Side-chain changes in a nanobody against FliG from Spirochaeta thermophila

A site that mixes aromatic rings, exposed backbone and positive charge poses a problem for a binder, which must cover the nonpolar surface while leaving the polar groups a partner or access to water. The target here was such a site on the flagellar motor switch protein FliG.

Target sequence: MKARIPHERILKEARRLDPVSLHNILMRTPDAEIAIPLLFMGEAEQRFLLSVLSEEKAARIRALMGRLQRVKIPYEMYSEVVKNLLIRLQGGRPPDVGTYYRPGIPRG

Starting nanobody: QVQLQESGGGLVQAGGSLRLSCAASGHTFSLLMMGWFRQAPGKEREFVGAINWISGSASYADSVKDRFTISRDNAKNTVYLEMNNLKPEDTAVYYCAASKAFRILASDPSDYDYWGQGTQVTVSS

Backbone model:
Amino acid sequence: MKARIPHERILKEARRLDPVSLHNILMRTPDAEIAIPLLFMGEAEQRFLLSVLSEEKAARIRALMGRLQRVKIPYEMYSEVVKNLLIRLQGGRPPDVGTYYRPGIPRG
Amino acid sequence: QVQLQESGGGLVQAGGSLRLSCAASGHTFSLLMMGWFRQAPGKEREFVGAINWISGSASYADSVKDRFTISRDNAKNTVYLEMNNLKPEDTAVYYCAASKAFRILASDPSDYDYWGQGTQVTVSS
């Protein structure tokens, strides 16, 4: 089976939602659960998702992405965070952020 | 386990171009990052560039920026290093490396879990 590109799935789901629904979902999403997937997207895709958020939340996520320069992101963390964001965009509720907390990643 | 095999090295005249390949095999599904390093005789291993395995976004050392391009072929689990406007100081053994983790600052060899055996690139003046 051909490997799927996870950020394309996130972007596909995000583009299907009306702007208000997308805004509300992303505003309820913990900053790290947006920031980590953004590291695996292109600049245009990052700009799109950040533009959906309030200025305050977008600024926090940009700052967190900068702090992630000092952090090693294991595949397991990446995989879980992407899966959980997809669940949120599809109208579900993923496990609590604390279930996959790892050292060196700010939790707020 | 992941195995990496470089190819495409050789002798080229200054100003010329060369494309290296790094084929990954084995348990490649968990890779997040691949990098290129080089080592000239008597020198320490030097970072050349790296690619985010997922997004395809690449970063480069200043010494090769604008001359080298890293790209990926998802279907072949292969990363390429296109080297243009080659200079004698680019002469080295080139290694590809891979990691099951991602770092924005990808230049530290200790962050890479798997290494190829290397391919020689020689640039004549």

Numbering runs sequentially along each chain, without an antibody scheme. All structures and effects on binding were computed, and none was measured.

In the starting model, binder L32, N52, I54, S55 and F102 gathered around target F40, while CDR3 ran along the target loop from K72 to Y75. Each candidate was made from, and compared with, the reference, meaning the best design up to that point.

Candidate 1, A101M+D111F, sharply reduced predicted binding. Both CDR3 residues had met target K72, A101 by packing and D111 through a salt bridge. Phenylalanine cannot supply that charge pairing, but the candidate had no reliable bound pose in which to examine either change.

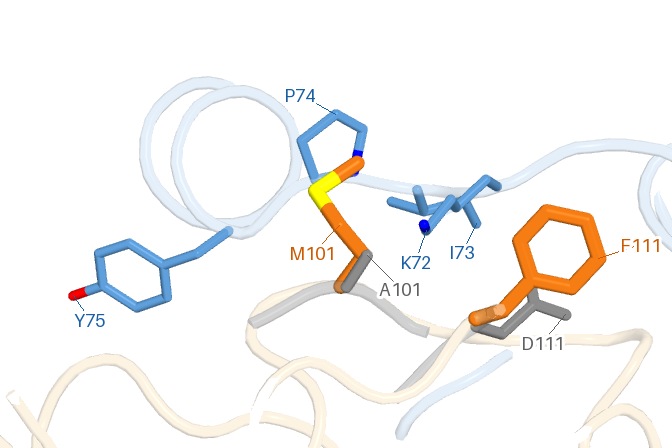
A101M+D111F overlaid on the earlier pose near target K72 to Y75, with old side chains gray, new ones orange and target residues blue. These views use one predicted model apiece and draw its polar contacts as dashes; only those that persist from model to model count as bonds in the text.

With candidate 2, S30D+A101P, predicted affinity fell steeply. Binder S30 in CDR1 had rested on target Y75, and the new placement was uncertain. Aspartate may have been a poor neighbor for the ring, or proline may have distorted CDR3 between K100 and F102, both hydrogen-bonded to the target backbone.

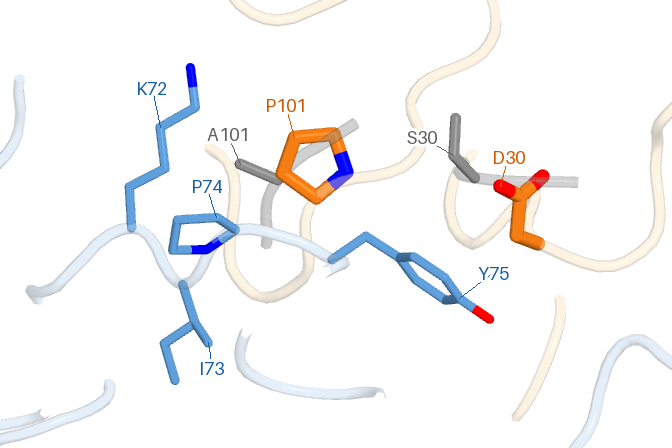
S30D+A101P beside target K72, I73, P74 and Y75.

Candidate 3 carried S30R+F102I and was predicted to bind far more weakly. Binder F102 had packed against target F40 and bonded backbone to backbone with I73. No dependable pose remained, perhaps because isoleucine lacked the broad aromatic face, although the long, charged arginine at position 30 could also have been responsible.

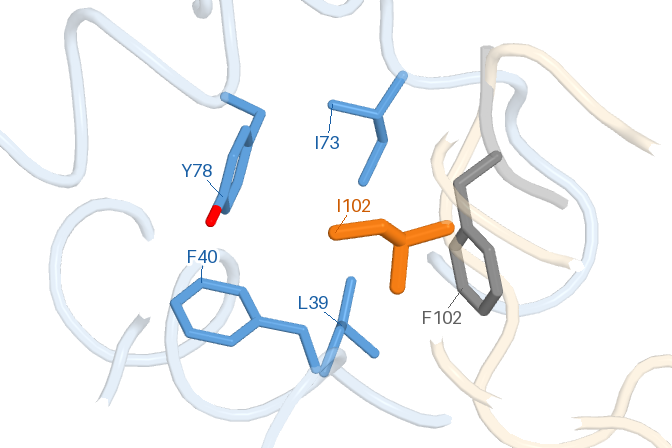
F102I among target L39, F40, I73 and Y78.

For candidate 4, I54K+D111Y, predicted binding was greatly reduced. Binder I54 in CDR2 had lain against target F40 and Y78. The pair put a charge at that nonpolar contact and removed the acidic partner of target K72. Either could explain why the complex became uncertain.

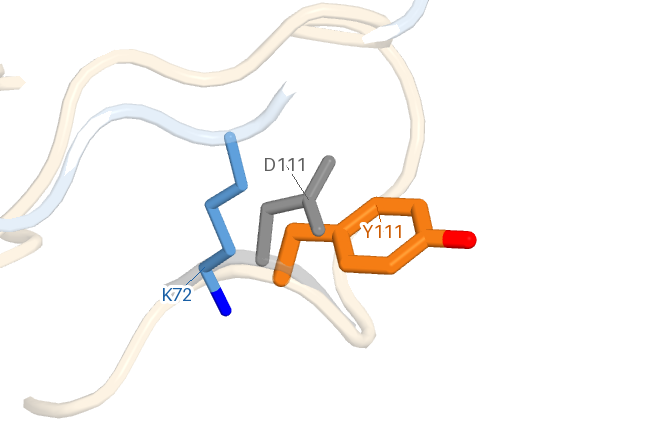
D111Y overlaid on the earlier pose, with target K72.

Candidate 5, S55L+K100L, brought a large fall in predicted affinity. Binder S55 had fitted against target F40 and M41, where leucine might have been too bulky. Binder K100 had bonded to target Y75 through its backbone, which leucine could in principle also do. Without a trustworthy pose, the cause stayed unresolved.

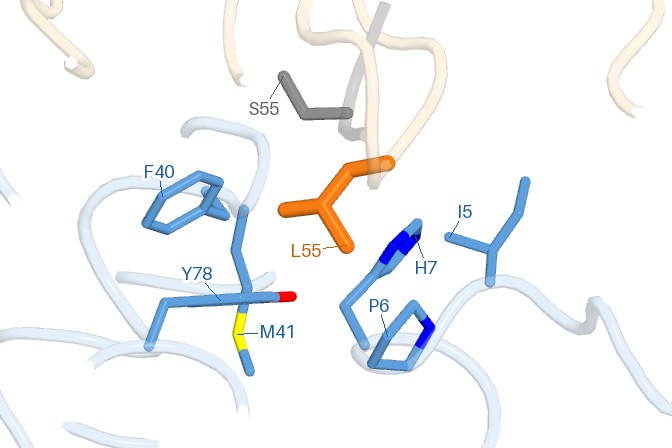
S55L near target H7, F40, M41 and Y78.

In candidate 6, S30R+L32I left predicted binding much poorer, with no clear placement. Binder L32 had reached across target F40, Y75 and Y78. Isoleucine is similarly nonpolar but branches nearer the backbone, possibly spoiling that fit. Arginine again replaced the small serine beside Y75, confounding the comparison.

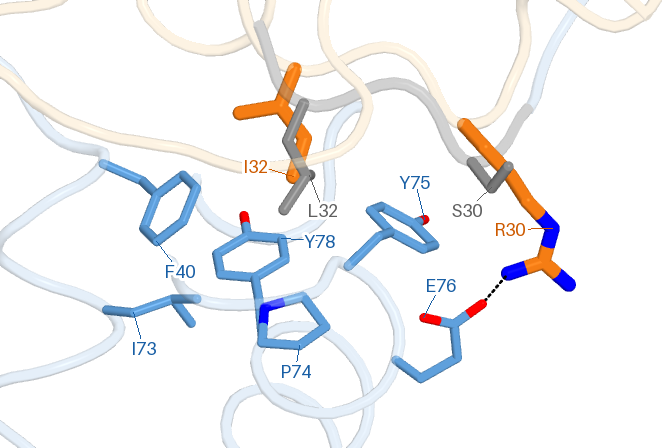
S30R+L32I near target F40, Y75 and Y78.

Candidate 7, S30V+M33Q, raised predicted affinity and became the reference. Binder V30 packed on target Y75 as serine had, plausibly offering the ring a better nonpolar surface. Neither methionine nor glutamine at position 33 contacted the target consistently, though an indirect contribution was possible. The gain came even though binder I54 lost contact with target Y78.

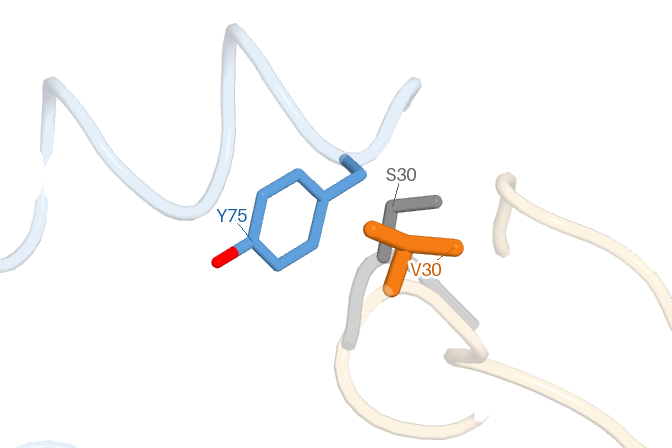
S30V next to target Y75.

With candidate 8, F29E+L32I, predicted affinity dropped far below that of the new reference. Binder F29 had only grazed target R4 and Y75, whereas L32 had sat among the aromatic rings. As in candidate 6, isoleucine at 32 coincided with an unreliable pose, casting suspicion on it without isolating it.

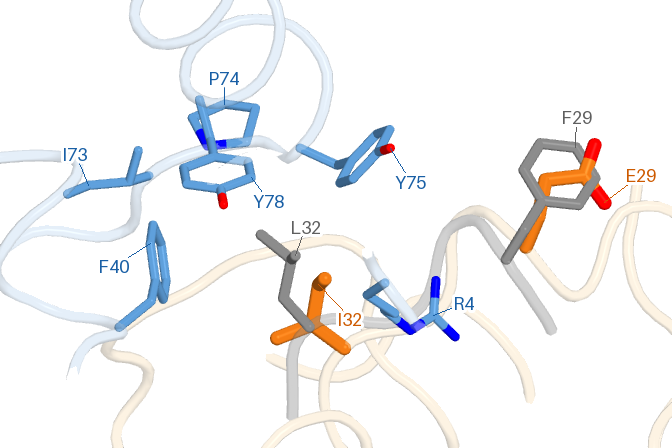
F29E+L32I near target R4, F40, Y75 and Y78.

Candidate 9 combined L32M+R103Y, and predicted binding was severely reduced. In the reference, binder R103 packed on target K72 and hydrogen-bonded to the backbone of R70. Tyrosine may have been unable to reproduce that arrangement, and flexible methionine may have filled the leucine's place poorly. The modelled complex was too uncertain to say.

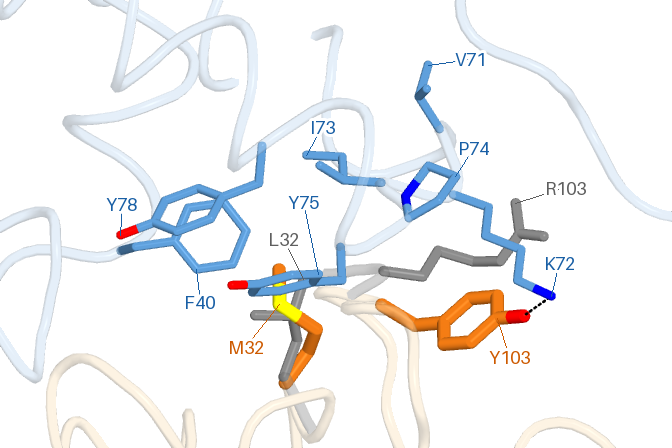
L32M+R103Y near target F40, K72, Y75 and Y78.

For candidate 10, N52I+A101I, predicted affinity fell heavily, and no convincing pose emerged. Binder N52 in CDR2 had both touched target F40 and hydrogen-bonded to the L39 backbone. An isoleucine side chain cannot form such a bond, and the second change added branching beside target K72.

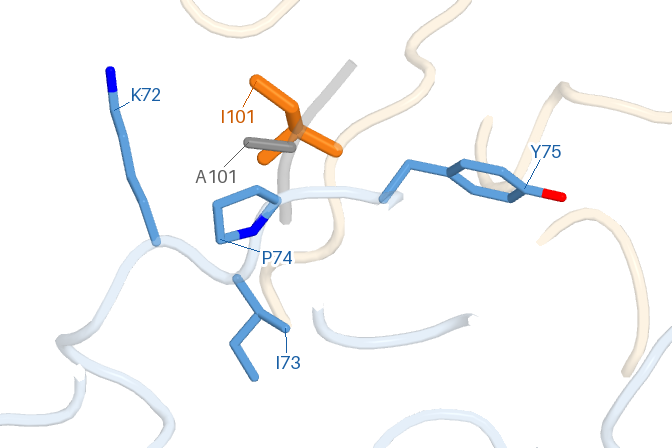
A101I beside target K72, I73, P74 and Y75.

Candidate 11, V30M+A101F, reduced predicted binding. Binder M30 still lay on target Y75, F101 reached P74 as well as K72, and binder D111 added packing against K72. The contacts did not explain the decline, but showed that touching more of the target need not improve a design.

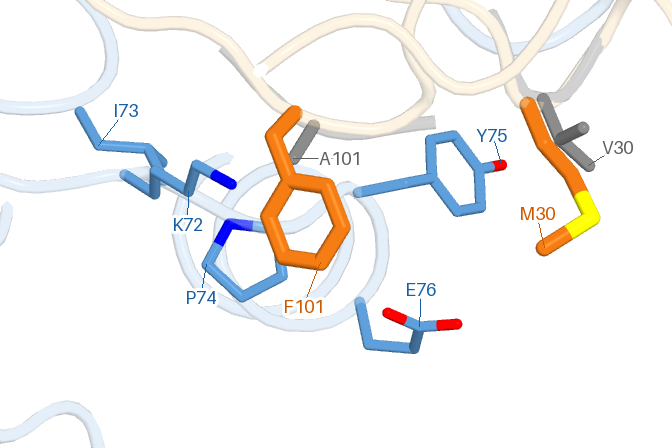
V30M+A101F along target K72 to E76.

In candidate 12, I54F+R103I lowered predicted affinity drastically, leaving the binding mode undefined. Binder I54 had packed on target F40, where a rigid ring might not have fitted despite being nonpolar. Isoleucine at 103 also lacked the reach and polar groups of the arginine that had met target R70 and K72.

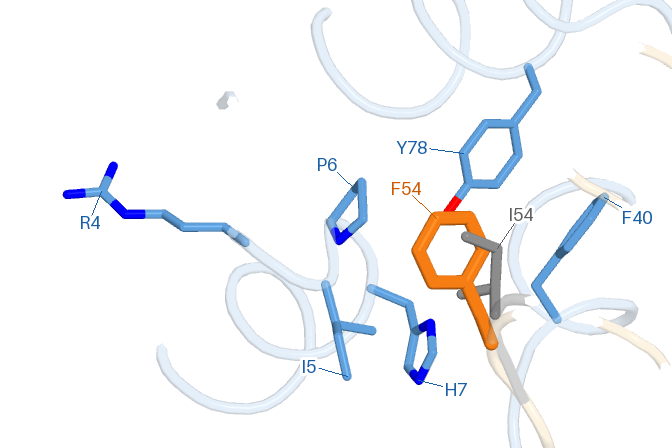
I54F near target I5, H7, F40 and Y78.

Candidate 13, N52V+A101W, was predicted to bind much less well. Valine removed the amide from the binder position that had bonded to target L39, while tryptophan replaced a methyl group beside K72 with a double ring. No credible pose remained, consistent with a need for polarity at 52, a preference for alanine at 101, or both.

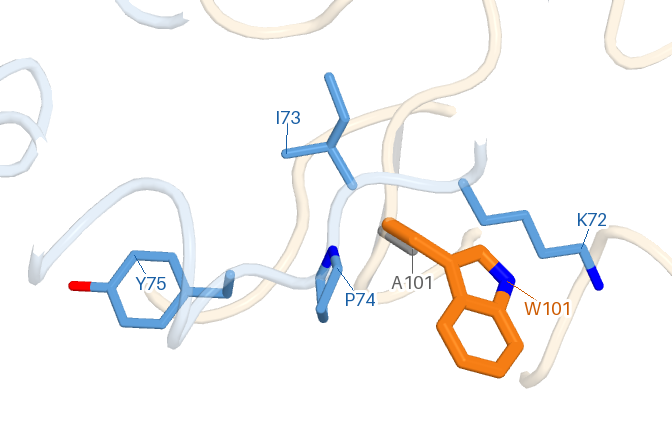
A101W beside target K72, I73, P74 and Y75.

With candidate 14, F29D+I104F, predicted affinity rose, and both changes were carried forward. Binder F104 in CDR3 kept the contact with target Q69, perhaps covering it more broadly than isoleucine. Binder D29 only brushed target Y75, and the faint contact with R4 was gone. The salt bridge from binder D111 to target K72 also disappeared, so it was apparently dispensable here.

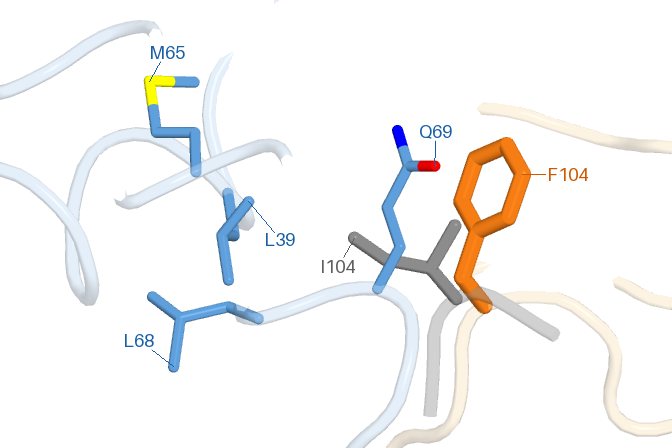
I104F near target L39, M65, L68 and Q69.

Candidate 15, A101L+F104N, gave a steep decline in predicted binding. Binder L101 packed on target P74 instead of K72, and N104 still touched Q69. The shifted contact at 101 or the exchange of a large nonpolar surface for a small amide at 104 could have been responsible.

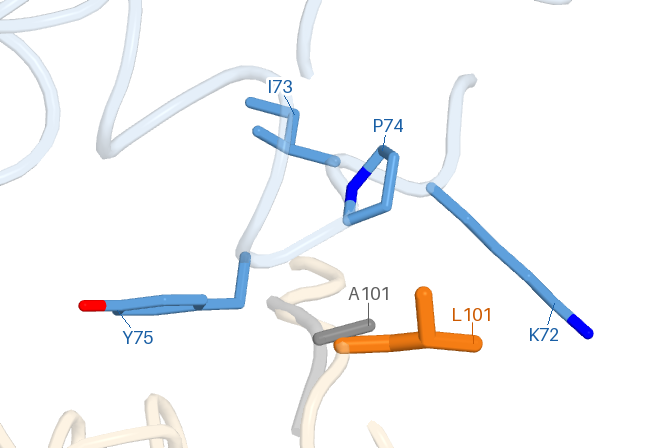
A101L beside target K72, I73, P74 and Y75.

For candidate 16, L105D+P109E, predicted binding was improved, making this the reference. Neither CDR3 position had a persistent target contact before or after, but the salt bridge from binder D111 to target K72 returned. The acidic residues may have acted through loop shape or through longer-range attraction to this basic part of the target.

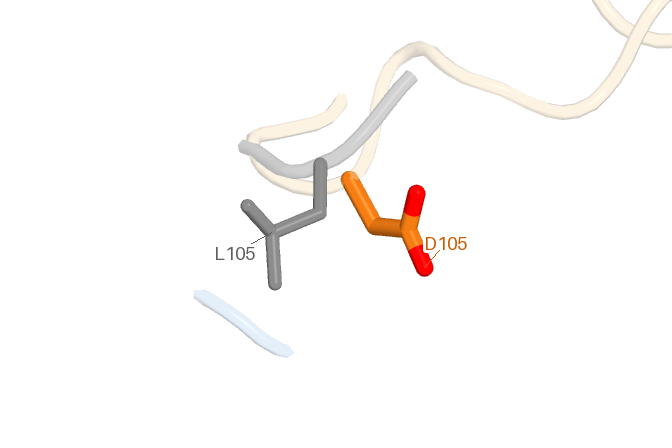
L105D, with no target residue close enough to be drawn.

Candidate 17, F102L+F104I, caused predicted affinity to fall substantially. Binder L102 retained both the packing on target F40 and the backbone bond with I73. Binder F104 had by then come to touch target L39 as well as Q69, whereas I104 reached only Q69. Lost aromatic surface at either position was a plausible cause.

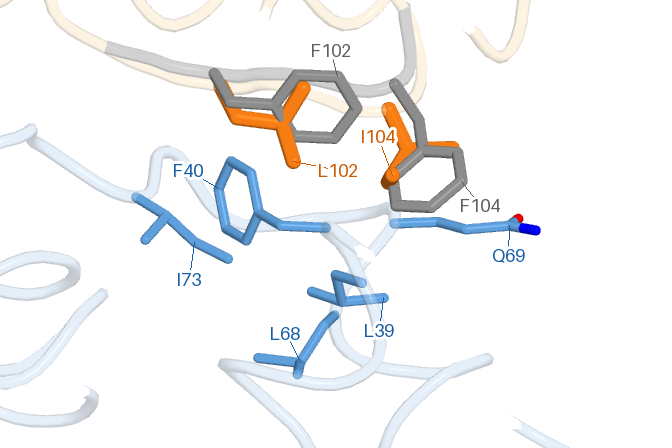
F102L+F104I among target L39, F40, L68, Q69 and I73.

The best design overall was candidate 16, carrying F29D+S30V+M33Q+I104F+L105D+P109E. Its predicted binding was far better than that of the starting nanobody, and its interface was modelled with confidence.

Final nanobody: QVQLQESGGGLVQAGGSLRLSCAASGHTDVLLQMGWFRQAPGKEREFVGAINWISGSASYADSVKDRFTISRDNAKNTVYLEMNNLKPEDTAVYYCAASKAFRFDASDESDYDYWGQGTQVTVSS

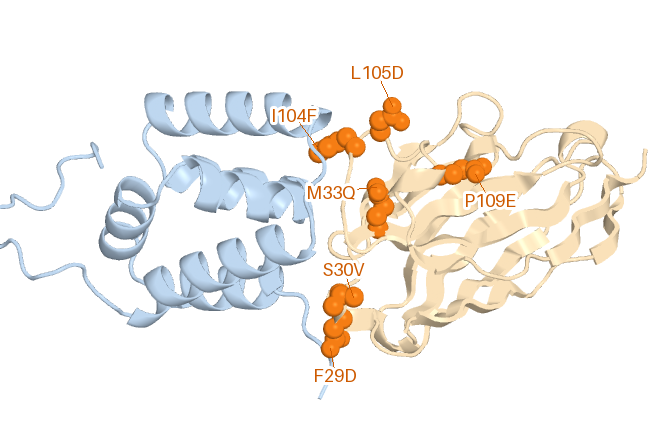
The final complex, with the target pale blue, the binder pale orange and side chains that differ from the start as orange spheres.

Because changes always came in pairs, no single one could be credited or blamed with certainty. Overall, the predictions favored closely fitted nonpolar side chains on target F40, Y75 and Y78: valine at binder position 30, leucine at 32, isoleucine at 54 and phenylalanine at 102, with phenylalanine at 104 against target L39 and Q69. They also favored asparagine at 52 for the L39 backbone, a small serine at 55, and a CDR3 in which K100 and F102 bonded to the target backbone while A101, R103 and acidic D111 met K72. Added negative charge was accepted at binder positions 29, 105 and 109, outside the main contacts.

The predictions argued against charge at 30 or 54, even conservative replacement of L32, nonpolar residues at 52, substitution of R103, aromatic residues at 111, and loss of the rings at 102 and 104. Every candidate that replaced A101 was predicted to bind less well, so extra bulk there appeared best avoided.